# Substitutions in a nanobody against a Neomegalonema S4 domain-containing protein

The target is an S4 domain-containing protein from Neomegalonema: MKRDGRGGAKSAPPEALAESSEESGGARRLDKWLFAARWFRTRAAAAEAVASGAVRRNGIRCVKPGQTLNPGDVLTIRRARDVALIRVLAFADRRGGAEQAQGLYQEIGSDHAEPDLASKDARA

The starting nanobody, numbered sequentially along its chain: QVQLQESGGGSVQAGGSLRLSCVASGSTSGIYVMDWYRQAPGKQRELVAGIINDGTTVYGDFVKGRFTISRDNAKNTVYLQMDSLKPEDTAVYYCAALDLLSGLLYETYWGHGTQVTVSS

Modelled complex:
Amino acid sequence: MKRDGRGGAKSAPPEALAESSEESGGARRLDKWLFAARWFRTRAAAAEAVASGAVRRNGIRCVKPGQTLNPGDVLTIRRARDVALIRVLAFADRRGGAEQAQGLYQEIGSDHAEPDLASKDARA
Amino acid sequence: QVQLQESGGGSVQAGGSLRLSCVASGSTSGIYVMDWYRQAPGKQRELVAGIINDGTTVYGDFVKGRFTISRDNAKNTVYLQMDSLKPEDTAVYYCAALDLLSGLLYETYWGHGTQVTVSS
């Protein structure tokens, strides 16, 4: 039996811990991951890029900045001057240096300044 | 079209080893990435290991050096050597291939899976 008992602590701290466990998947949020992997300079820019439809996840346009990613997911990331196809490998709790960021993904391909309109609807 | 067939699954005691194989057949010339995934009941599918055409490999964090992915291009086969197996490794293991078409278009193919069961 815990000191604050009847779940005063259990209701608040255990549920907060359970919410923290669910939010430990927070490093897996699409916007946070894009920022940590240095695809965008700020989290706000990453979130705006997602919300505007610049990112596809596994072939499907994803507009929810909080979308959960998994290792092995394939992203198409459209930016002003390029489009990149990458595979998610790992997650970080915060944005580190360039070498750490490059370890979060594997680049499969890229192209300059020419959006692939077919990939916009390439979902199977 | 690409077909993937896994083999090598089975039951072993904790600490044991298994070697999984995945043979790709069909139109395989565009395959760029070959992966192993696993899925245990009630859990999400997770990447175990992957290998690309240049030999670069990646492993899931839980692997911790216990598994090794390799590829035999002449046989269109990818292997997963699994050593020091733990009960937590019990899952269905799936082979997957990413076929890079043109531009940034790709297709993903999946095998049927092979069961790995590790007893304590």
């Amino acid at each position: 039996m815990k000191r604050d008992g009847r779940g005063g602590a259990k209701s608040a701290p255990p549920e907060a811990l359970a919410e923290s466990s669910e939010e430990s998947g927070g490093a897996r949020r699409l916007d946070k991951w894009l920022f940590a992997a240095r695809w965008f300079r700020t989290r706000a820019a990453a979130a705006e890029a997602v919300a505007s439809g610049a990112v596809r996840r596994n072939g499907i346009r994803c507009v929810k900045p909080g979308q959960t990613l998994n290792p092995g997911d394939v992203l198409t990331i459209r930016r002003a001057r390029d489009v990149a196809l990458i595979r998610v490998l790992a997650f970080a709790d915060r944005r580190g240096g360039a070498e750490q960021a490059q370890g979060l993904y594997q680049e499969i391909g890229s192209d300059h300044a020419e959006p692939d309109l077919a990939s916009k609807d390439a979902r199977a | 079209q690409v077909q993937l067939q896994e083999s090598g699954g089975g039951s072993v005691q904790a600490g044991g080893s298994l070697r999984l194989s995945c043979v790709a057949s069909g139109s395989t010339s565009g395959i760029y990435v070959m992966d192993w995934y696993r899925q245990a009941p009630g859990k999400q599918r997770e990447l175990v290991a992957g290998i690309i055409n240049d030999g670069t490999t990646v492993y899931g964090d839980f692997v911790k050096g216990r598994f090794t992915i390799s590829r035999d291009n002449a046989k269109n086969t990818v292997y997963l050597q699994m050593d020091s197996l733990k009960p937590e490794d019990t899952a269905v293991y799936y082979c997957a291939a990413l076929d890079l078409l043109s531009g940034l278009l790709y297709e993903t193919y999946w095998g049927h899976g092979t069961q790995v069961t590790v007893s304590s």

All structures and binding effects here are computed predictions about the interface, not measurements.

1. Changing the binder's glycine 50 to glutamate, in CDR2, is predicted to impair binding severely relative to the starting design. Gly50 only grazes the target's Arg87, and with glutamate there the nanobody cannot be placed reliably on the target. An acid beside an arginine looks attractive, but there may be no room for the side chain.

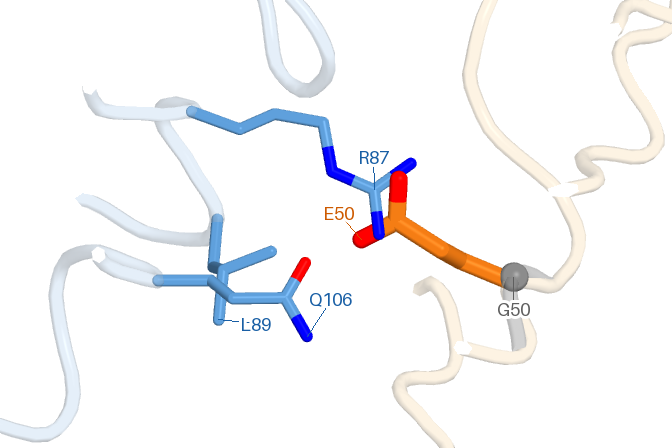
Glycine 50 (gray, old) to glutamate (orange, new), laid onto the earlier pose, with target Arg87, Leu89 and Gln106 in blue. These views use one predicted model apiece and draw its polar contacts as dashes; the description keeps to bonds found in a majority of the models.

2. Two CDR3 substitutions, leucine 104 to glycine and leucine 105 to serine, are together expected to hurt badly. In the starting design, Leu104 rests against the target's Val83, Gly109 and Ser110, while Leu105 has no consistent partner. The variant yields no trustworthy pose. Losing the Leu104 side chain is the likelier cause, although the pair does not separate the effects.

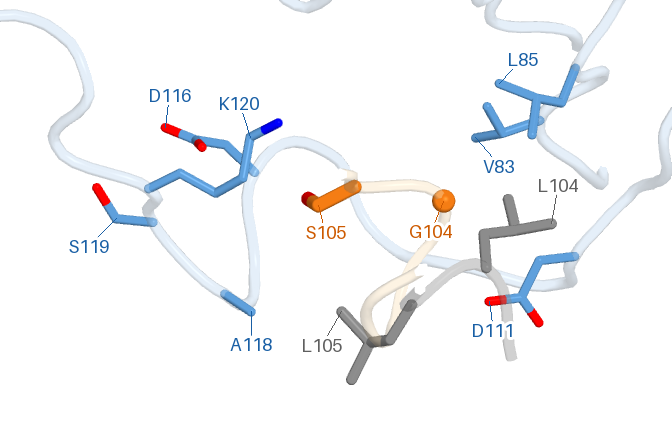
Leucine 104 to glycine and leucine 105 to serine, with target residues including Val83, Leu85 and Asp111.

3. Isoleucine 52 to serine, in CDR2, is predicted to improve binding. Isoleucine merely leans on the target's Gln106, whereas serine hydrogen-bonds to it, and a small hydroxyl plausibly suits this polar partner better. As the pose shifts, the binder's Asp54 also hydrogen-bonds to that glutamine, Thr56 settles against it, and Val33 meets target Arg87. The binder's framework Tyr37 gives up its hydrogen bond to the backbone of target Gly72. This variant becomes the running best.

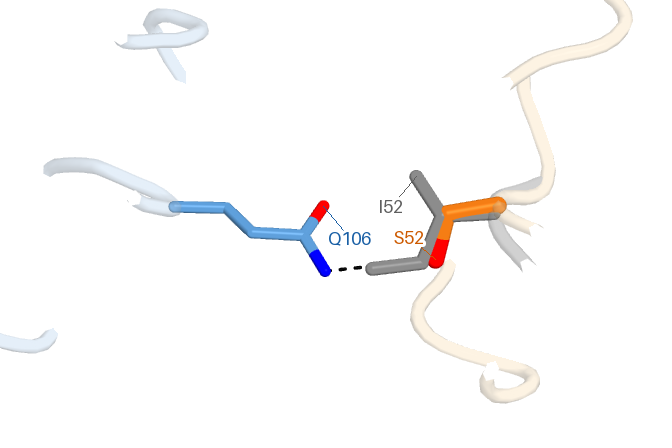
Isoleucine 52 to serine beside target Gln106, with the old binder laid onto the new pose.

4. With Ser52 carried forward, changing aspartate 54 to phenylalanine in CDR2 is predicted to weaken binding. The ring cannot replace the aspartate's hydrogen bond to target Gln106 and finds no lasting contact of its own. The pose moves enough to affect CDR3, where Leu100 leaves target Ile108 and Leu104 leaves target Ala84.

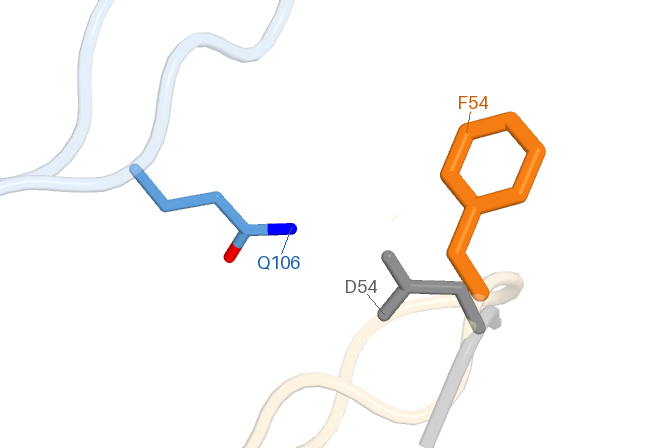
Aspartate 54 to phenylalanine, shown with target Gln106.

5. A variant combining aspartate 54 to isoleucine in CDR2 with threonine 108 to leucine in CDR3 is predicted to bind far more weakly. Position 54 again lets go of target Gln106, and this time the binder's Ser52 and Thr56 lose their hold on it too, while Val33 leaves target Arg87. The old threonine skims target Ala9, and the new leucine only skims target Arg6, Asn58 and Val74. A contact gained between binder Leu98 and target Ile108 apparently cannot compensate.

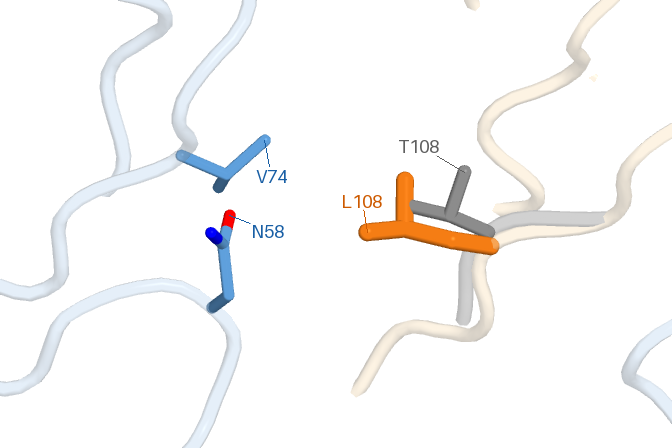
Threonine 108 to leucine near target Asn58 and Val74, with the old binder laid onto the new pose.

6. Serine 52 to threonine, in CDR2, is predicted to be very harmful. The hydroxyl survives, but its hydrogen bond to target Gln106 does not, and the one from binder Asp54 goes with it. In the shifted pose, binder Leu104 also loses target Ala84 and Leu85. Threonine and isoleucine both branch at the beta carbon and both fare worse than serine, which suggests that bulk near the backbone fits poorly here.

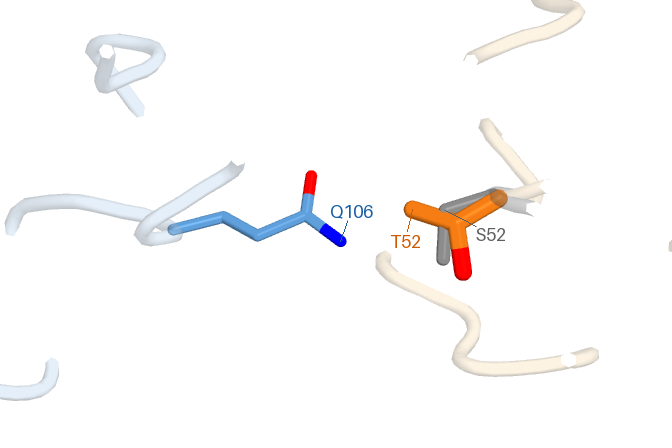
Serine 52 to threonine beside target Gln106, with the old binder laid onto the new pose.

7. Threonine 56 to isoleucine, also in CDR2, is predicted to be harmless, leaving binding about the same. Either side chain lies against the target's Leu89 and Gln106, so the threonine hydroxyl seems dispensable. The binder's Tyr32 gains a hydrogen bond to target Gln106 without evident net benefit, and the running best keeps Thr56.

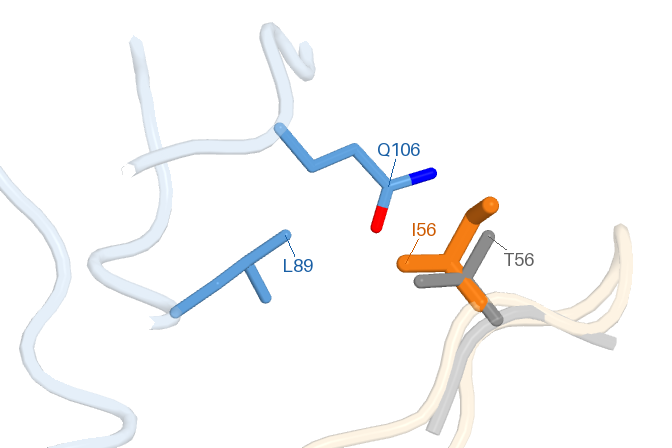
Threonine 56 to isoleucine, shown with target Leu89 and Gln106.

8. Binding is predicted to weaken sharply on changing glycine 50 to alanine in CDR2. Like glycine, alanine makes only glancing contact with target Arg87, so the contacts do not explain the loss. The pose does shift, and with glutamate also faring badly, the position may need glycine's tiny size or its backbone freedom.

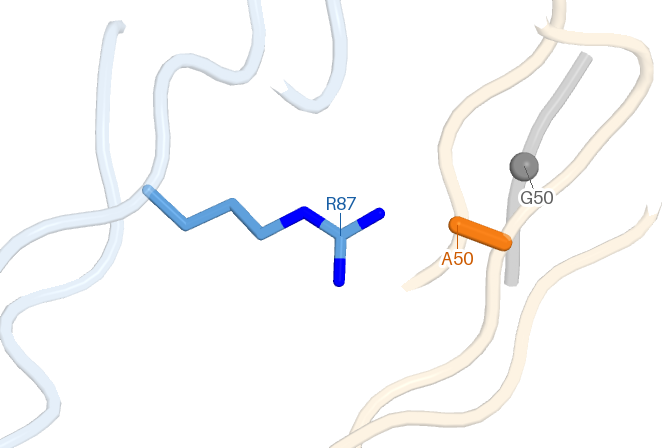
Glycine 50 to alanine, shown with target Arg87.

9. Threonine 56 to leucine is expected to hurt. This CDR2 side chain still reaches target Leu89 and Gln106, but the nanobody shifts and its Leu104 loses target Leu85. Since leucine and the tolerated isoleucine are isomers, shape is a likelier explanation than hydrophobicity, and position 56 may prefer a beta branch.

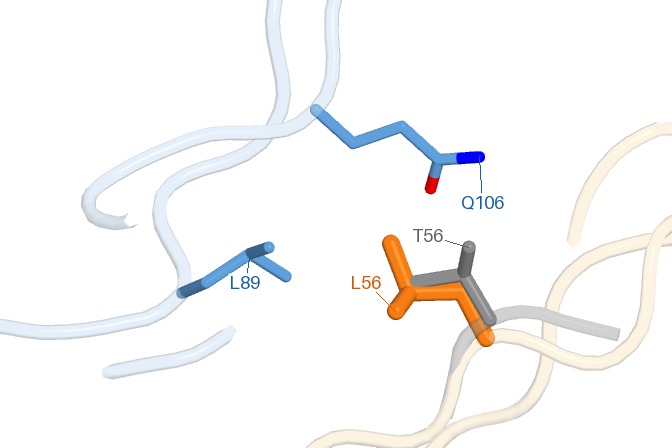
Threonine 56 to leucine, shown with target Leu89 and Gln106.

10. Pairing threonine 56 to serine in CDR2 with leucine 104 to glycine in CDR3 is predicted to impair binding greatly. Serine keeps target Gln106 but drops Leu89. In the running best, Leu104 spans target Val83, Ala84, Leu85, Gly109, Ser110 and Asp111, whereas glycine just brushes Thr76, Val83 and His112. The binder's Tyr106 gains contacts at target Asn58 and Gly59, but its Leu47 and Leu100 lose target Pro71 and Ile108, respectively. Uncovering the broad patch under Leu104 probably matters most, though neither substitution is tested alone.

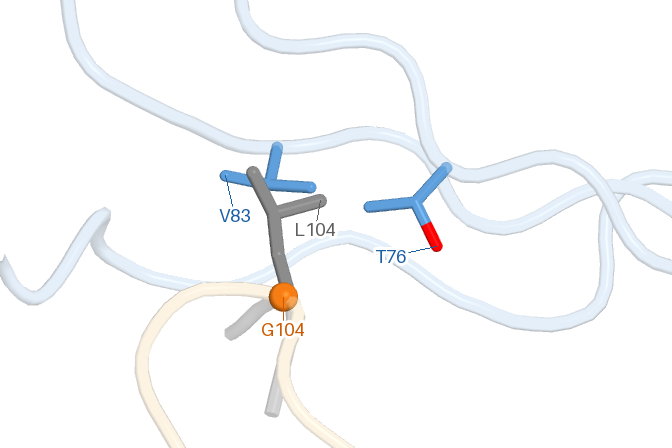
Leucine 104 to glycine near target Thr76 and Val83, with the old binder laid onto the new pose.

11. With threonine 56 to glycine as its only substitution, the nanobody is predicted to bind more weakly. This CDR2 position no longer engages target Leu89 or Gln106, and binder Leu104 slips off target Ala84 as the pose adjusts. The threonine's packing therefore seems useful, even if its hydroxyl is optional.

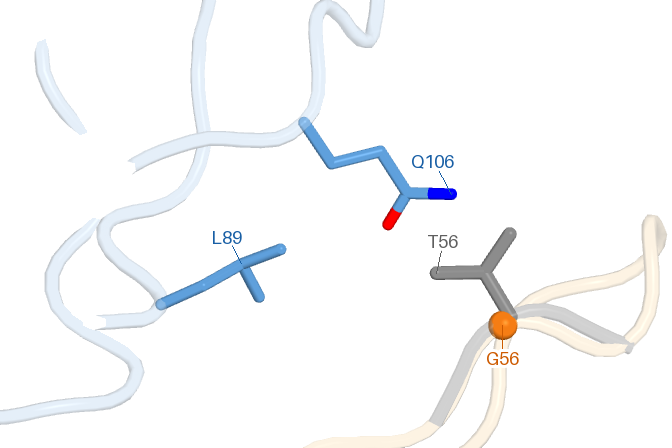
Threonine 56 to glycine, shown with target Leu89 and Gln106.

12. Threonine 56 to histidine in CDR2, together with tyrosine 106 to histidine in CDR3, is expected to hurt a great deal. His56 hydrogen-bonds to target Gln106 but gives up Leu89. The binder's Tyr106 covers target Val74 and Leu85 and hydrogen-bonds to the backbone of target Gly59, while the shorter histidine hardly reaches them. Binder Leu104 also loses target Leu85. Either substitution could contribute, but the tyrosine has more interactions to lose.

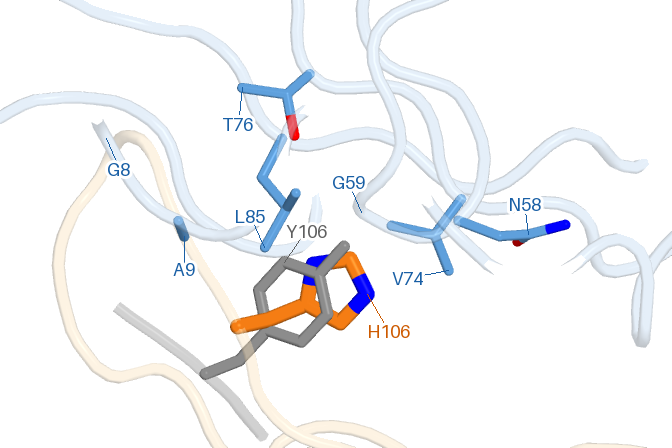
Tyrosine 106 to histidine, with target residues including Asn58, Gly59, Val74 and Leu85.

13. Tyrosine 32 to proline in CDR1, together with serine 102 to aspartate in CDR3, is predicted to strengthen binding. Proline sits against target Ile108 as tyrosine does, and neither residue at 102 has a consistent partner, so the direct contacts explain little. The gain may come from a resettled pose, in which binder Val33 moves from target Arg87 to Ile108 and binder Val58 picks up target Gly72 and Arg87. Neither substitution can take the credit alone, and both join Ser52 in the running best.

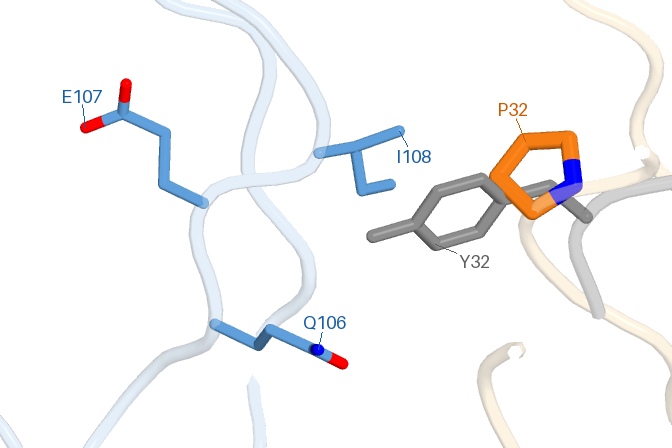
Tyrosine 32 to proline, shown with target Gln106, Glu107 and Ile108.

14. On this new background, threonine 108 to leucine in CDR3 is predicted to impair binding. The threonine has no regular contact with the target, while leucine lies against target Asn58. However, the nanobody adopts a different pose, so the added contact may come at the expense of a better overall fit.

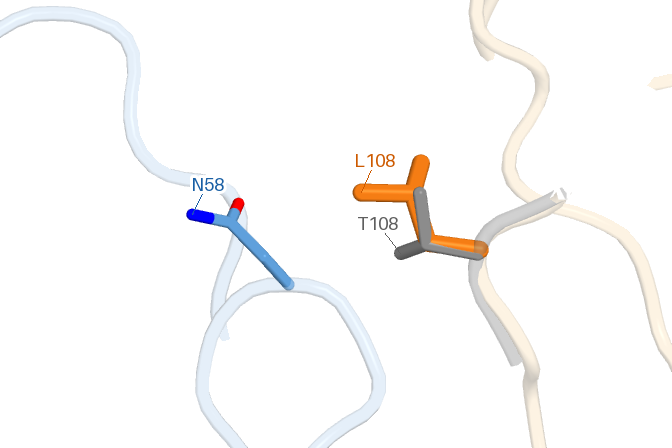
Threonine 108 to leucine beside target Asn58, with the old binder laid onto the new pose.

15. The variant with valine 58 to serine in CDR2 and threonine 108 to glutamate in CDR3 is predicted to bind much more weakly. Val58 nestles among target Pro71, Gly72, Arg87 and Leu89, whereas Thr108 holds nothing consistently. No dependable arrangement of the complex emerges, so the new contacts are unknown. A small polar serine would plausibly cover the valine's patch poorly, but the added charge may also matter.

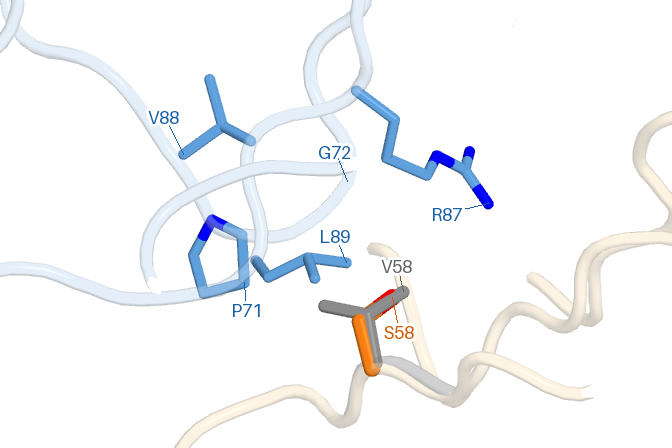
Valine 58 to serine, laid onto the earlier pose, with target Pro71, Gly72, Arg87, Val88 and Leu89.

16. Leucine 105 to methionine, in CDR3, is predicted to be very harmful. Neither side chain stays in contact with the target, and although the pose shifts, the contacts offer no explanation. One possibility is that the leucine helps shape the loop that presents its neighbours, Leu104 and Tyr106.

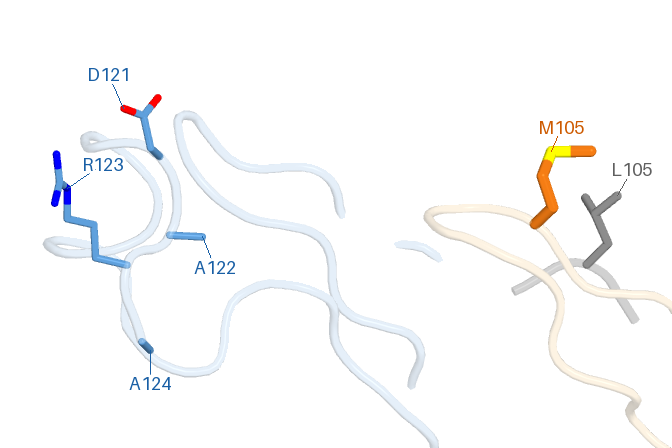
Leucine 105 to methionine, shown with target Asp121, Ala122, Arg123 and Ala124.

17. Made alone, the CDR3 substitution tyrosine 106 to histidine is predicted to weaken binding greatly. The hydrogen bond to the backbone of target Gly59 disappears, as does the ring's contact with target Val74 and Leu85. Binder Leu105 moves onto that valine, but in CDR2 Thr56 loses target Leu89 and Val58 loses target Pro71 and Gly72. The tyrosine's reach and broad ring appear to steady the whole pose.

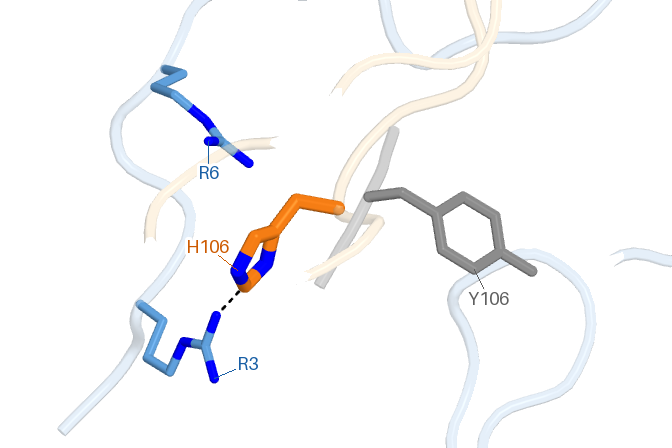
Tyrosine 106 to histidine with target Arg3 and Arg6, the old binder laid onto the new pose.

18. Valine 58 to methionine, in CDR2, is expected to hurt badly. Methionine meets the same target residues, Pro71, Gly72, Arg87 and Leu89, but the pose shifts, returning binder Val33 to target Arg87 and pulling binder Thr56 off target Leu89. These modest changes do not fully explain so large a loss. A long, flexible side chain may simply fit less well than compact valine.

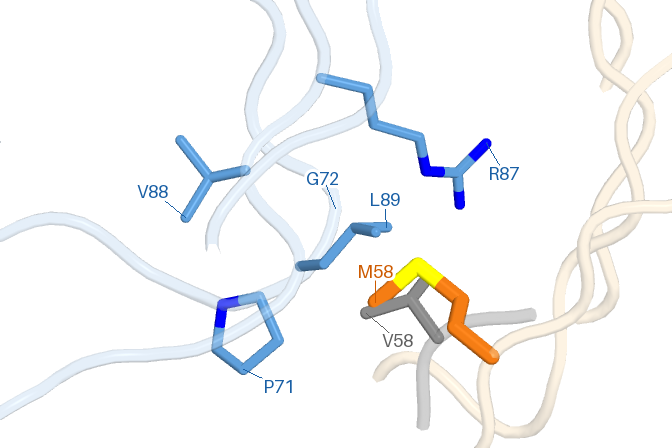
Valine 58 to methionine, shown with target Pro71, Gly72, Arg87, Val88 and Leu89.

The best design overall is variant 13, which carries tyrosine 32 to proline, isoleucine 52 to serine and serine 102 to aspartate. It is predicted to bind far more tightly than the starting nanobody, and its interface is modelled with confidence.

Its sequence is: QVQLQESGGGSVQAGGSLRLSCVASGSTSGIPVMDWYRQAPGKQRELVAGISNDGTTVYGDFVKGRFTISRDNAKNTVYLQMDSLKPEDTAVYYCAALDLLDGLLYETYWGHGTQVTVSS

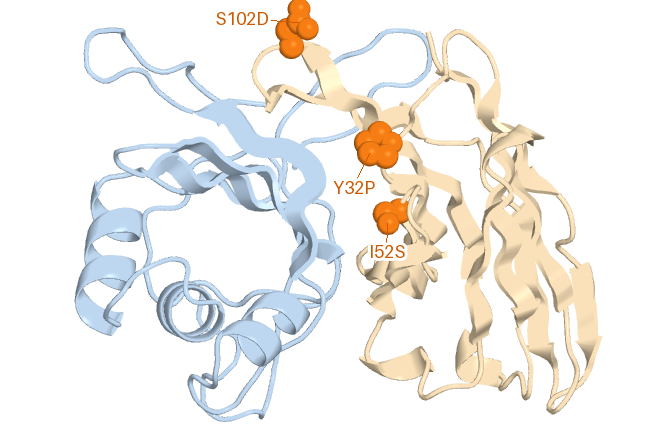
The whole final complex, with the target pale blue, the binder pale orange and the side chains that differ from the start as orange spheres.

Against this target, the predictions favor small polar groups facing the target's Gln106, namely serine at binder position 52 and aspartate at 54, each hydrogen-bonded to it. Beside them they favor compact, beta-branched side chains: threonine or isoleucine at 56 against target Leu89, and valine at 58 among target Pro71, Gly72, Arg87 and Leu89. In CDR3 they favor tyrosine at 106, bridging target Val74, Leu85 and the Gly59 backbone, and probably leucine at 104, lying across the target strands around Val83 and Gly109. Pro32 and Asp102 in the binder are supported only as a pair.

The rest of the modelled interface is untested by substitution. The binder's Asp35 and Asp61 form salt bridges with target Arg87 and Arg28, and its Glu107 hydrogen-bonds to the backbone of target Lys10. Its Val33 and Leu100 cover target Ile108, its Leu47 meets target Pro71, and its Leu98 meets target Val74.

The predictions argue against adding a side chain at binder position 50, branching at 52, hydrophobic residues at 54, leucine or glycine at 56, histidine at 106 and leucine at 108. They also disfavor methionine at 58 and 105, where a seemingly conservative substitution leaves the residue's own contacts unchanged yet shifts how the nanobody sits on the target.